User: A loop tyrosine sits between an aspartate and a leucine on my target, a HIT family protein. How does my 94-residue minibinder meet that site?

Target: MTQPCPFCEIVAGRAPATIVREWPEALAIVPLRPVVAGHVLVIPREHVTDFVADPVVSAHTMYCAAELAGDYLAGAMNLITSRGRAATQSVFHLHLHLVPRAEDDGLALPWYSGRRNKHERTAH

Starting binder: SLEEVERYVEKLERSRAQSVRNARQRARAARDEEEKEQALDAIELILELAENRLRKLRRMVERAGVSEEILERVRKLEEKLERAKEAYRELAAR

Co-folded model of the target and the binder:
Amino acid sequence: MTQPCPFCEIVAGRAPATIVREWPEALAIVPLRPVVAGHVLVIPREHVTDFVADPVVSAHTMYCAAELAGDYLAGAMNLITSRGRAATQSVFHLHLHLVPRAEDDGLALPWYSGRRNKHERTAH
Amino acid sequence: SLEEVERYVEKLERSRAQSVRNARQRARAARDEEEKEQALDAIELILELAENRLRKLRRMVERAGVSEEILERVRKLEEKLERAKEAYRELAAR
Repeated sequence: MTQPCPFCEIVAGRAPATIVREWPEALAIVPLRPVVAGHVLVIPREHVTDFVADPVVSAHTMYCAAELAGDYLAGAMNLITSRGRAATQSVFHLHLHLVPRAEDDGLALPWYSGRRNKHERTAH
Repeated sequence: SLEEVERYVEKLERSRAQSVRNARQRARAARDEEEKEQALDAIELILELAENRLRKLRRMVERAGVSEEILERVRKLEEKLERAKEAYRELAAR
């Protein structure tokens, strides 16, 4: 049996979510497990699997994410989206992570572990 | 310019308070402390974003020498934000 898409359920109002901002074609919501204060997901209302499936929808979703990001006091952020399970996609509805960043915040990227050195990982 | 200020004022006036209301409803309906804290954090974020928009608008107003009509509209937006902040403080105190 296929389970309903959790983001589609939120868009339809059938599942609860904490909504930060709304556009006619998108929502900004708080993820279930935010990694930092201000971590937000921007999702299209239309169900598309990932950023490749419909480039026009992806472009509009990016526009909404950029507009929201411009209102943050903190200027440093990552905008991240993943395609496929190997890239850690677990919900197959396009979502853009808007992640505020600060120096030495410990958050990892594919090319960076978020640590100053290995033996300090467990001490801090 | 005056045109940039007016467009920005219109944008902020069209912004709906729906997100604040949604987050307040989530805080009141929370089943445990974690859900309540998440909802309160979201309200804080929404208010911070609105405040940052108003700071930007104030800087624009200071540069442009705007009409009394625009100043009154800005003041109304500021009052709306202050009411939302007060509602948040009441909710957070529960």

Model: All structures and outcomes here are computed predictions, untested by experiment. The binder's first helix runs along target residues Ala17 to Val20. Its second lays Leu45 and Leu49 against that tyrosine, Tyr72, while Asn52 and Arg53 reach the target's Asp71. Each candidate is made from, and compared with, the incumbent, the best design so far.

User: Is leucine in place of Asn52 expected to increase the binder's affinity?

Model: No; a large decrease is expected. Asn52, in the second helix, hydrogen-bonds to the backbone of target Asp71 and rests against Leu73. The candidate has no reliable bound model, plausibly because leucine's side chain cannot make that bond. Asparagine stays.

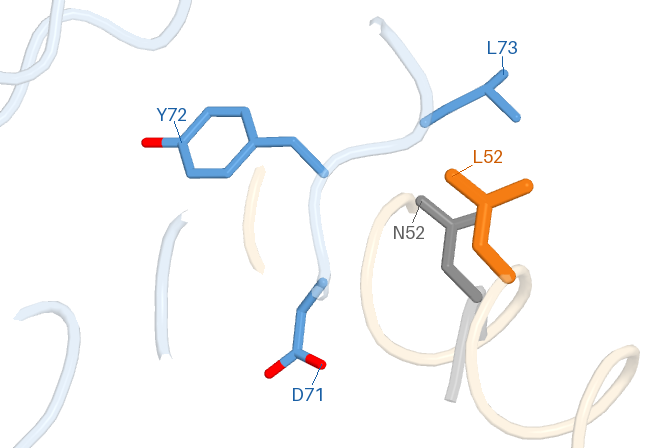
Leucine (orange) in place of Asn52 (gray), overlaid on the earlier pose, with target Asp71, Tyr72 and Leu73 in blue. Here and below, any dashes link polar atoms that lie close in one sampled model; a bond that most other predictions lack is treated as absent in the text.

User: Does leucine in place of Arg53 strengthen the binder's hold?

Model: No, predicted binding gets weaker. Arg53 forms a salt bridge with target Asp71, though it also lies against the target's positive Arg21. Leucine only touches Asp71, suggesting that losing a polar partner for the aspartate outweighs any relief from repulsion. Arginine stays.

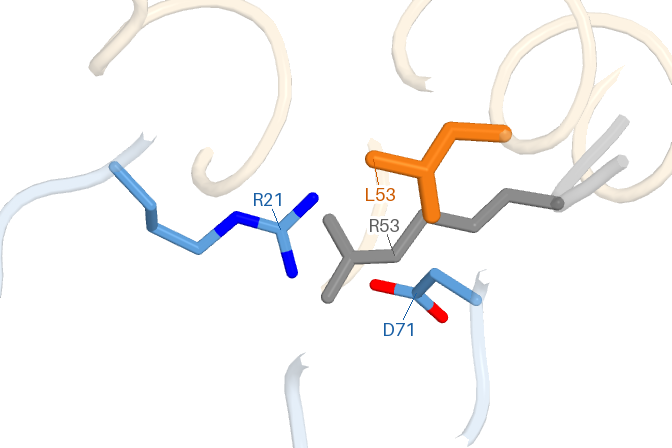
Leucine in place of Arg53, with target Arg21 and Asp71.

User: Should a candidate with phenylalanine in place of Asn22, valine in place of Leu45 and lysine in place of Arg53 be considered a gain-of-binding variant?

Model: No, it is predicted to lose heavily and is dropped. It alters Asn22's hydrogen bonds to the backbone of target Ala17 and Ile19, Leu45's packing against target Gly38 and Tyr72, and the arginine that pairs with Asp71. No dependable pose emerges, and no single substitution can be blamed.

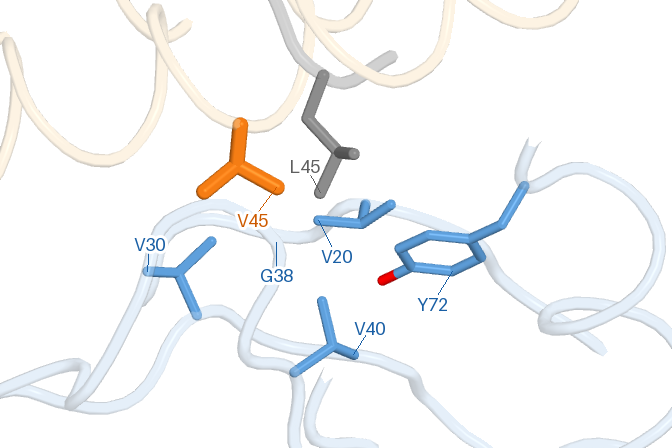
Valine in place of Leu45, with target Val20, Gly38, Val40 and Tyr72.

User: Does binding survive histidine in place of Leu45 intact?

Model: No, it weakens sharply in the prediction, so leucine stays. Leu45 covers target Gly38 and Tyr72, whereas the histidine candidate cannot be placed with confidence. A polar ring probably suits this largely nonpolar patch poorly.

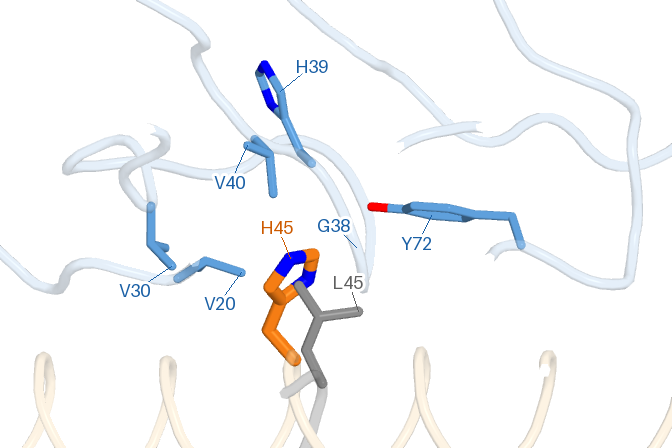
Histidine in place of Leu45, with target Gly38, His39, Val40 and Tyr72.

User: Is phenylalanine in place of Leu45 expected to increase affinity?

Model: No; little change is expected. Phenylalanine keeps the contacts with target Gly38 and Tyr72 and adds Val20 and Val40. The patch apparently accepts a nonpolar ring in this design, but the extra contacts bring no clear gain, and the incumbent stands.

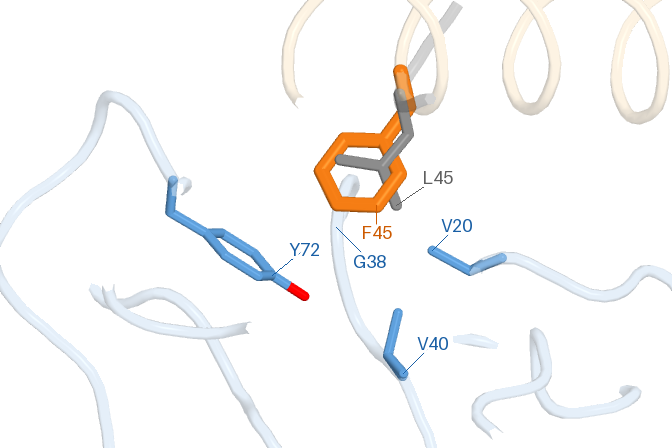
Phenylalanine in place of Leu45, with target Val20, Gly38, Val40 and Tyr72.

User: Does aspartate in place of Ser15 strengthen the hold on the target?

Model: Yes, it is predicted to strengthen binding. Ser15, in the first helix, has no consistent target contact, while aspartate just grazes the target's Arg21. Attraction between opposite charges may help, though so faint a contact is thin evidence. This candidate becomes the incumbent.

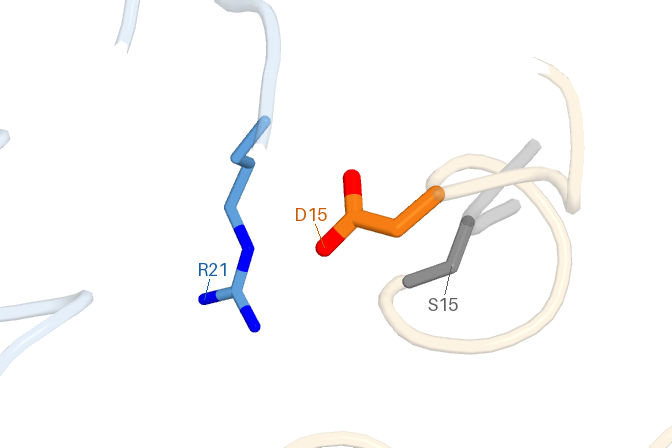
Aspartate in place of Ser15, with target Arg21.

User: Do arginine in place of Asp15, lysine in place of Arg16 and glutamate in place of Leu45 make a gain-of-binding variant?

Model: No, a large loss is predicted, and the incumbent stays. Binder Arg16 has no steady contact to lose, but position 15 could now repel target Arg21, and glutamate brings a charge to the patch at Gly38 and Tyr72. Without a trustworthy pose or separate variants, both explanations remain inferences.

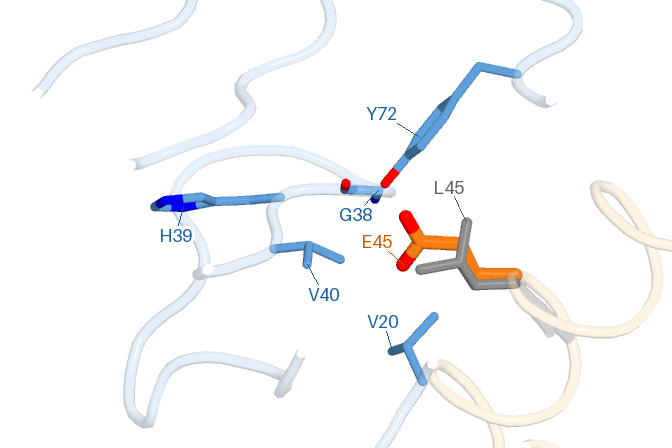
Glutamate in place of Leu45, overlaid on the earlier pose, with target Val20, Gly38, Val40 and Tyr72.

User: Does binding survive isoleucine in place of Arg26?

Model: Yes, and it is predicted to improve, so isoleucine is carried forward. Arg26, in the first helix, lies along target Pro16, Ala17 and Thr18 and hydrogen-bonds to the threonine. Isoleucine keeps only the packing against Thr18. Elsewhere, binder Asn22 gains a hydrogen bond to target Glu22 and Leu45 reaches target Val20, while binder Ser19 loses its contacts with Ile19 and Val20. The benefit may come from this resettling.

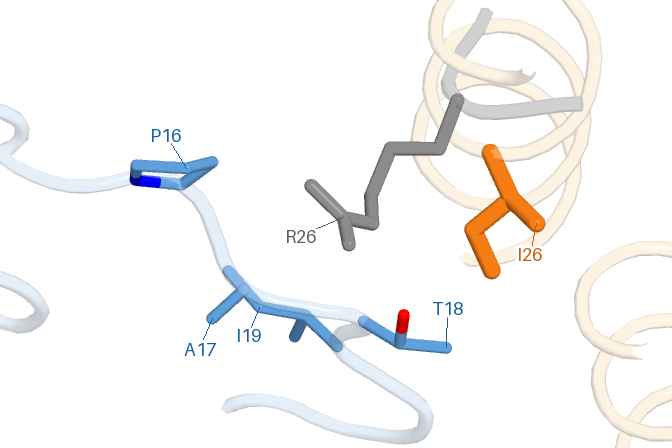
Isoleucine in place of Arg26, with target Pro16, Ala17, Thr18 and Ile19.

User: Is glutamine in place of Arg53 expected to raise affinity?

Model: No; it is expected to stay about level. Glutamine trades the salt bridge to target Asp71 for a hydrogen bond and removes a positive charge beside target Arg21, which binder Lys11 now approaches. Since leucine fares worse, polarity seems to matter more here than charge. The incumbent keeps arginine.

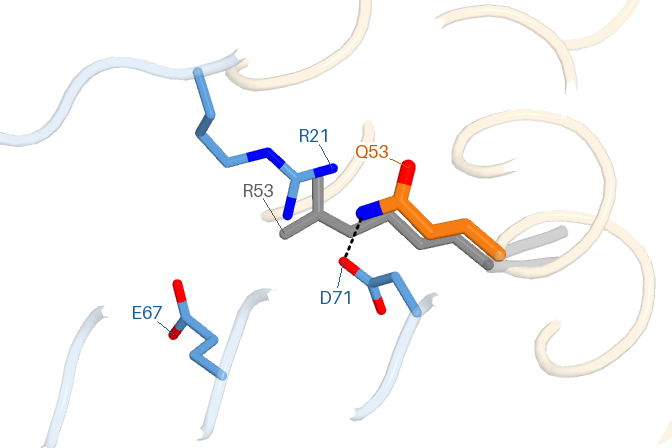
Glutamine in place of Arg53, with target Arg21, Glu67 and Asp71.

User: Does leucine in place of Ala42 tighten the binder's grip?

Model: No, modelled binding gets much weaker. Ala42, in the second helix, only brushes target Thr18 and Val30, and with leucine no convincing complex forms. A light contact need not mean spare room, and the branched side chain may crowd the surface. Alanine stays.

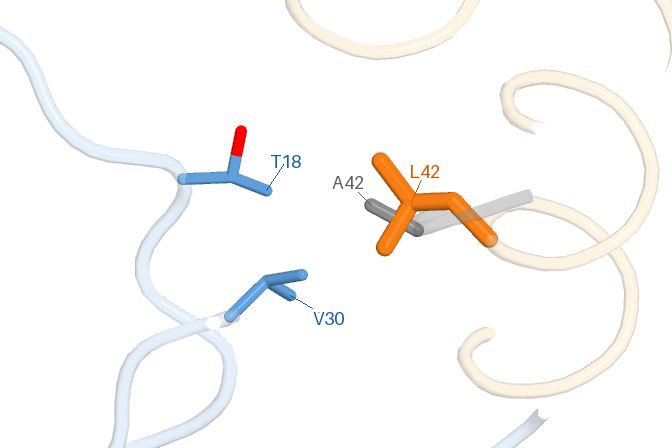
Leucine in place of Ala42, with target Thr18 and Val30.

User: Should phenylalanine in place of Leu49 count as a gain-of-binding substitution?

Model: Yes, it gains predicted binding and joins the incumbent. Leucine touches target Asp71 and Tyr72; the ring keeps both and extends to Val20 and Leu68, probably filling the hydrophobic space between strand and helix better. Binder Glu48 also gains a hydrogen bond to the backbone of target Leu73, although the recently acquired contacts of Asn22 and Leu45 disappear.

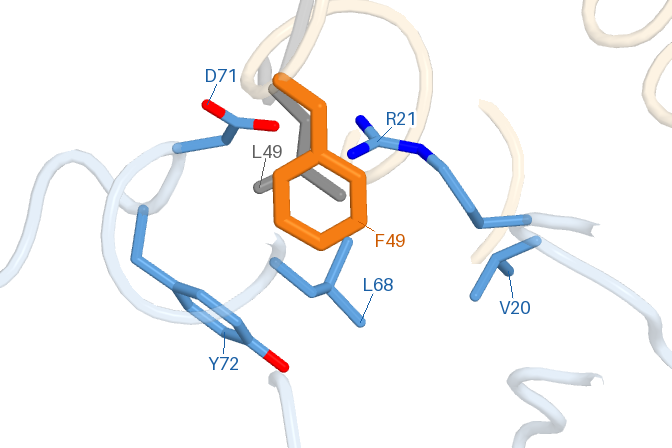
Phenylalanine in place of Leu49, with target Val20, Leu68, Asp71 and Tyr72.

User: On this incumbent, does binding survive glutamine in place of Arg53?

Model: Yes, it is predicted to remain about intact. Arginine here forms salt bridges with target Glu67 and Asp71, while glutamine hydrogen-bonds to Asp71. That bond, with one less charge at position 53 near target Arg21, may offset the lost bridges. The incumbent is unchanged.

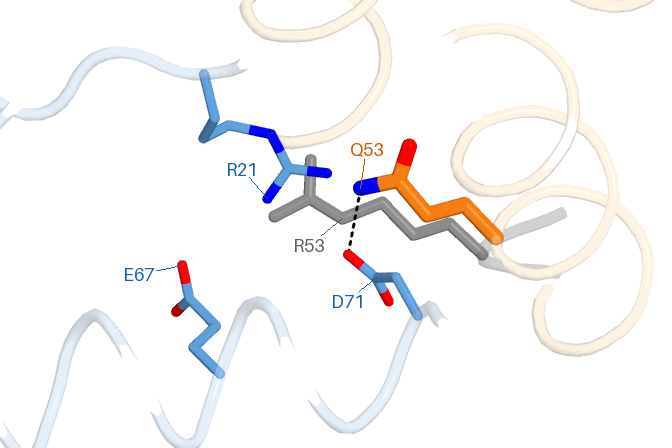
Glutamine in place of Arg53, with target Arg21, Glu67 and Asp71.

User: Are leucine in place of Arg16, leucine in place of Asn22 and glutamine in place of Arg53 together expected to increase affinity?

Model: Yes, an increase is expected, and all three are carried forward. Asn22 by now only rests against target Ile19, whereas Leu22 spreads across the target's Ile19, Val20 and Arg21. Position 16 has no steady contact either way, and Gln53 simply leans on target Asp71. Broader nonpolar packing at position 22 is a plausible cause, but no candidate isolates it.

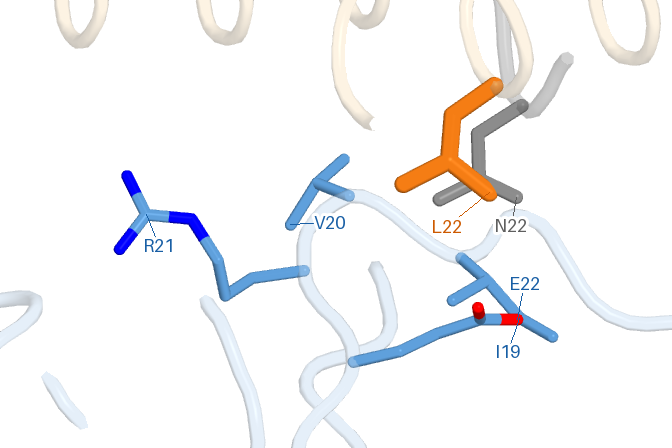
Leucine in place of Asn22, with target Ile19, Val20, Arg21 and Glu22.

User: Do tryptophan in place of Glu48, aspartate in place of Phe49 and aspartate in place of Gln53 strengthen the hold?

Model: No, computed binding is far weaker, and the candidate is set aside. Glu48's bond to the backbone of target Leu73 and Phe49's hydrophobic packing are both at stake, and the new aspartates would sit near the target's negative Asp71. Any of these could explain the lack of a credible pose.

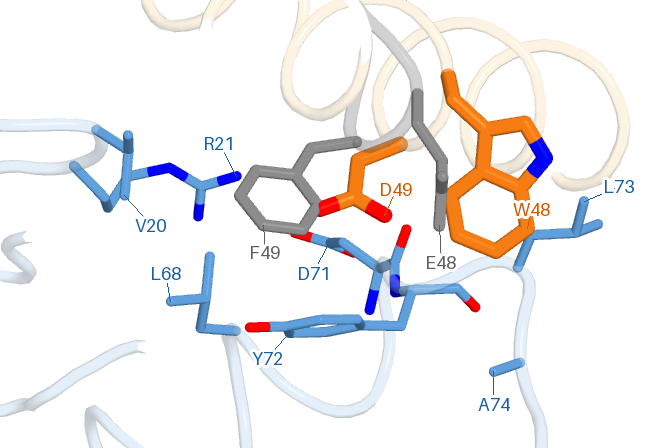
Aspartate in place of Phe49 and tryptophan in place of Glu48, overlaid on the earlier pose, with target Leu68, Asp71, Tyr72 and Leu73.

User: Should tyrosine in place of Gln18 be considered a gain-of-binding variant?

Model: No, it loses much of its predicted binding. Gln18, in the first helix, lies against target Glu22 and hydrogen-bonds to its backbone. The tyrosine candidate's placement is uncertain, perhaps because a bulky ring cannot reproduce the flexible amide's bond. Glutamine stays.

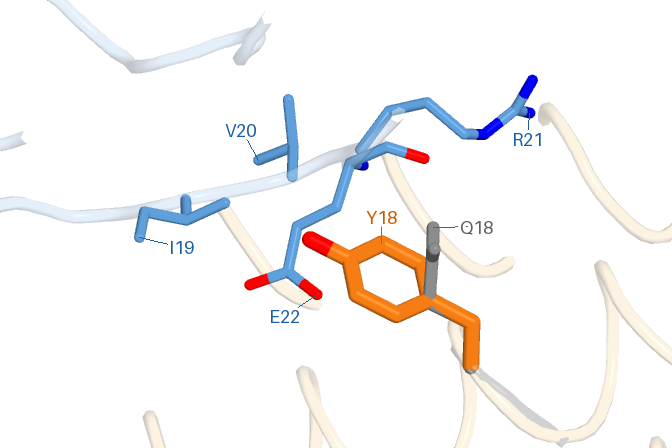
Tyrosine in place of Gln18, overlaid on the earlier pose, with target Ile19, Val20, Arg21 and Glu22.

User: Does the current incumbent's binding survive phenylalanine in place of Leu45 intact?

Model: No, it is predicted to weaken, so leucine stays. The ring retains target Gly38 and Tyr72, but now adds Ala37 instead of the Val20 and Val40 it reaches in the starting design, where it is neutral. Binder Phe49 may now occupy the room it needs, though other positions have changed too.

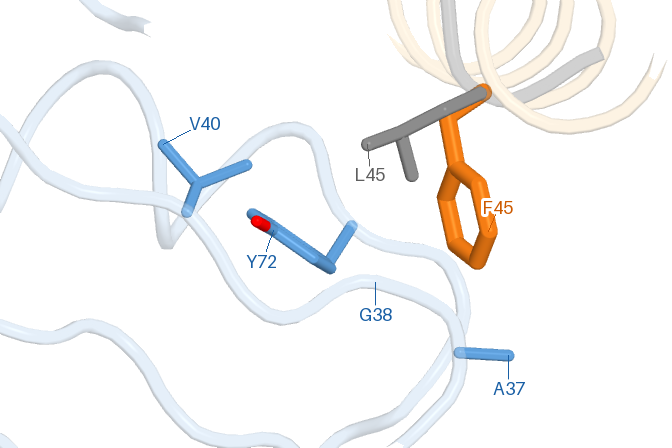
Phenylalanine in place of Leu45, with target Ala37, Gly38, Val40 and Tyr72.

User: Are tyrosine in place of Gln18, lysine in place of Ile26 and leucine in place of Lys56 expected to increase affinity?

Model: No; a steep decrease is expected, with no reliable pose, and none is kept. Tyr18 is damaging alone and may suffice. The candidate also replaces Ile26, which touches target Thr18, and Lys56, which pairs with target Asp71 and hydrogen-bonds to the Gly70 backbone. Their shares of the loss are unknown.

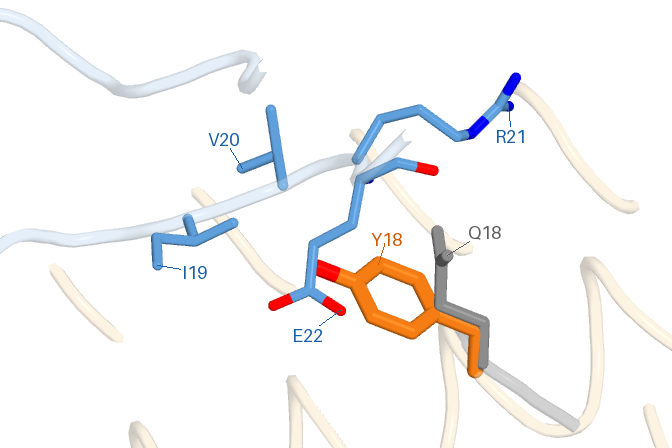
Tyrosine in place of Gln18, overlaid on the earlier pose, with target Ile19 through Glu22.

User: Do tyrosine in place of Leu22, methionine in place of Ala42 and methionine in place of Phe49 strengthen the hold?

Model: No, predicted binding gets much weaker, and the incumbent stands. Tyr22 exchanges contact with target Arg21 for a hydrogen bond to Glu22, Met42 presses against target Thr18 and Val30, and Met49 no longer reaches target Val20. Binder Glu48 also loses its backbone bond. Crowding at position 42 or loss of the ring at 49 may contribute, but these contacts do not single out a cause.

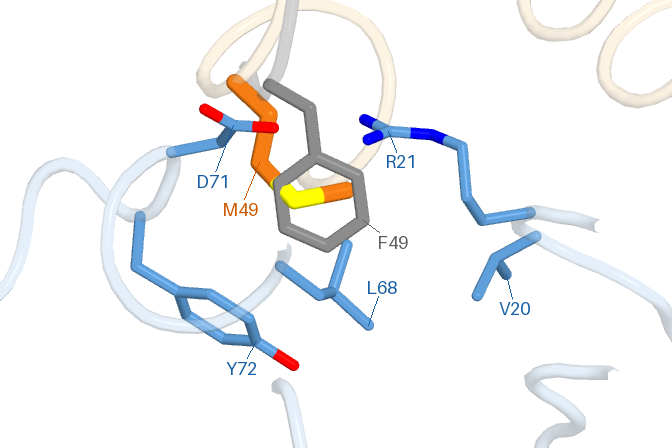
Methionine in place of Phe49, with target Val20, Leu68, Asp71 and Tyr72.

User: Which design is best overall, and what does this target want?

Model: The best is the incumbent carrying Asp15, Leu16, Leu22, Ile26, Phe49 and Gln53. It is predicted to bind far better than the start, with a confidently modelled interface.

Final binder: SLEEVERYVEKLERDLAQSVRLARQIARAARDEEEKEQALDAIELILEFAENQLRKLRRMVERAGVSEEILERVRKLEEKLERAKEAYRELAAR

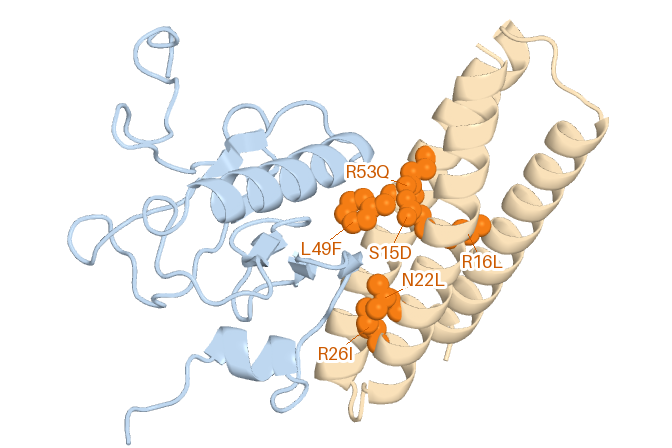
The whole final complex, with the target pale blue, the binder pale orange and side chains that differ from the start as orange spheres.

The predictions favor a hydrophobic center, with binder Phe49 spanning target Val20, Leu68 and Tyr72, Leu45 covering Gly38 and Tyr72, and Ile46 against Val20. On the first helix they favor Ile26, an aspartate at 15 near target Arg21 and, less certainly, Leu22.

Around that center they favor polar side chains that bond to the target's backbone: Gln18 to Glu22 and Asn52 to Asp71, with Glu48 and Lys56 in similar roles that no candidate isolates. Position 53 accepts arginine or glutamine but fares worse with leucine.

The predictions argue against histidine or probably a charge at 45, phenylalanine there in the final setting, bulk at 42, and trading the amides at 18 and 52 for aromatic or nonpolar side chains.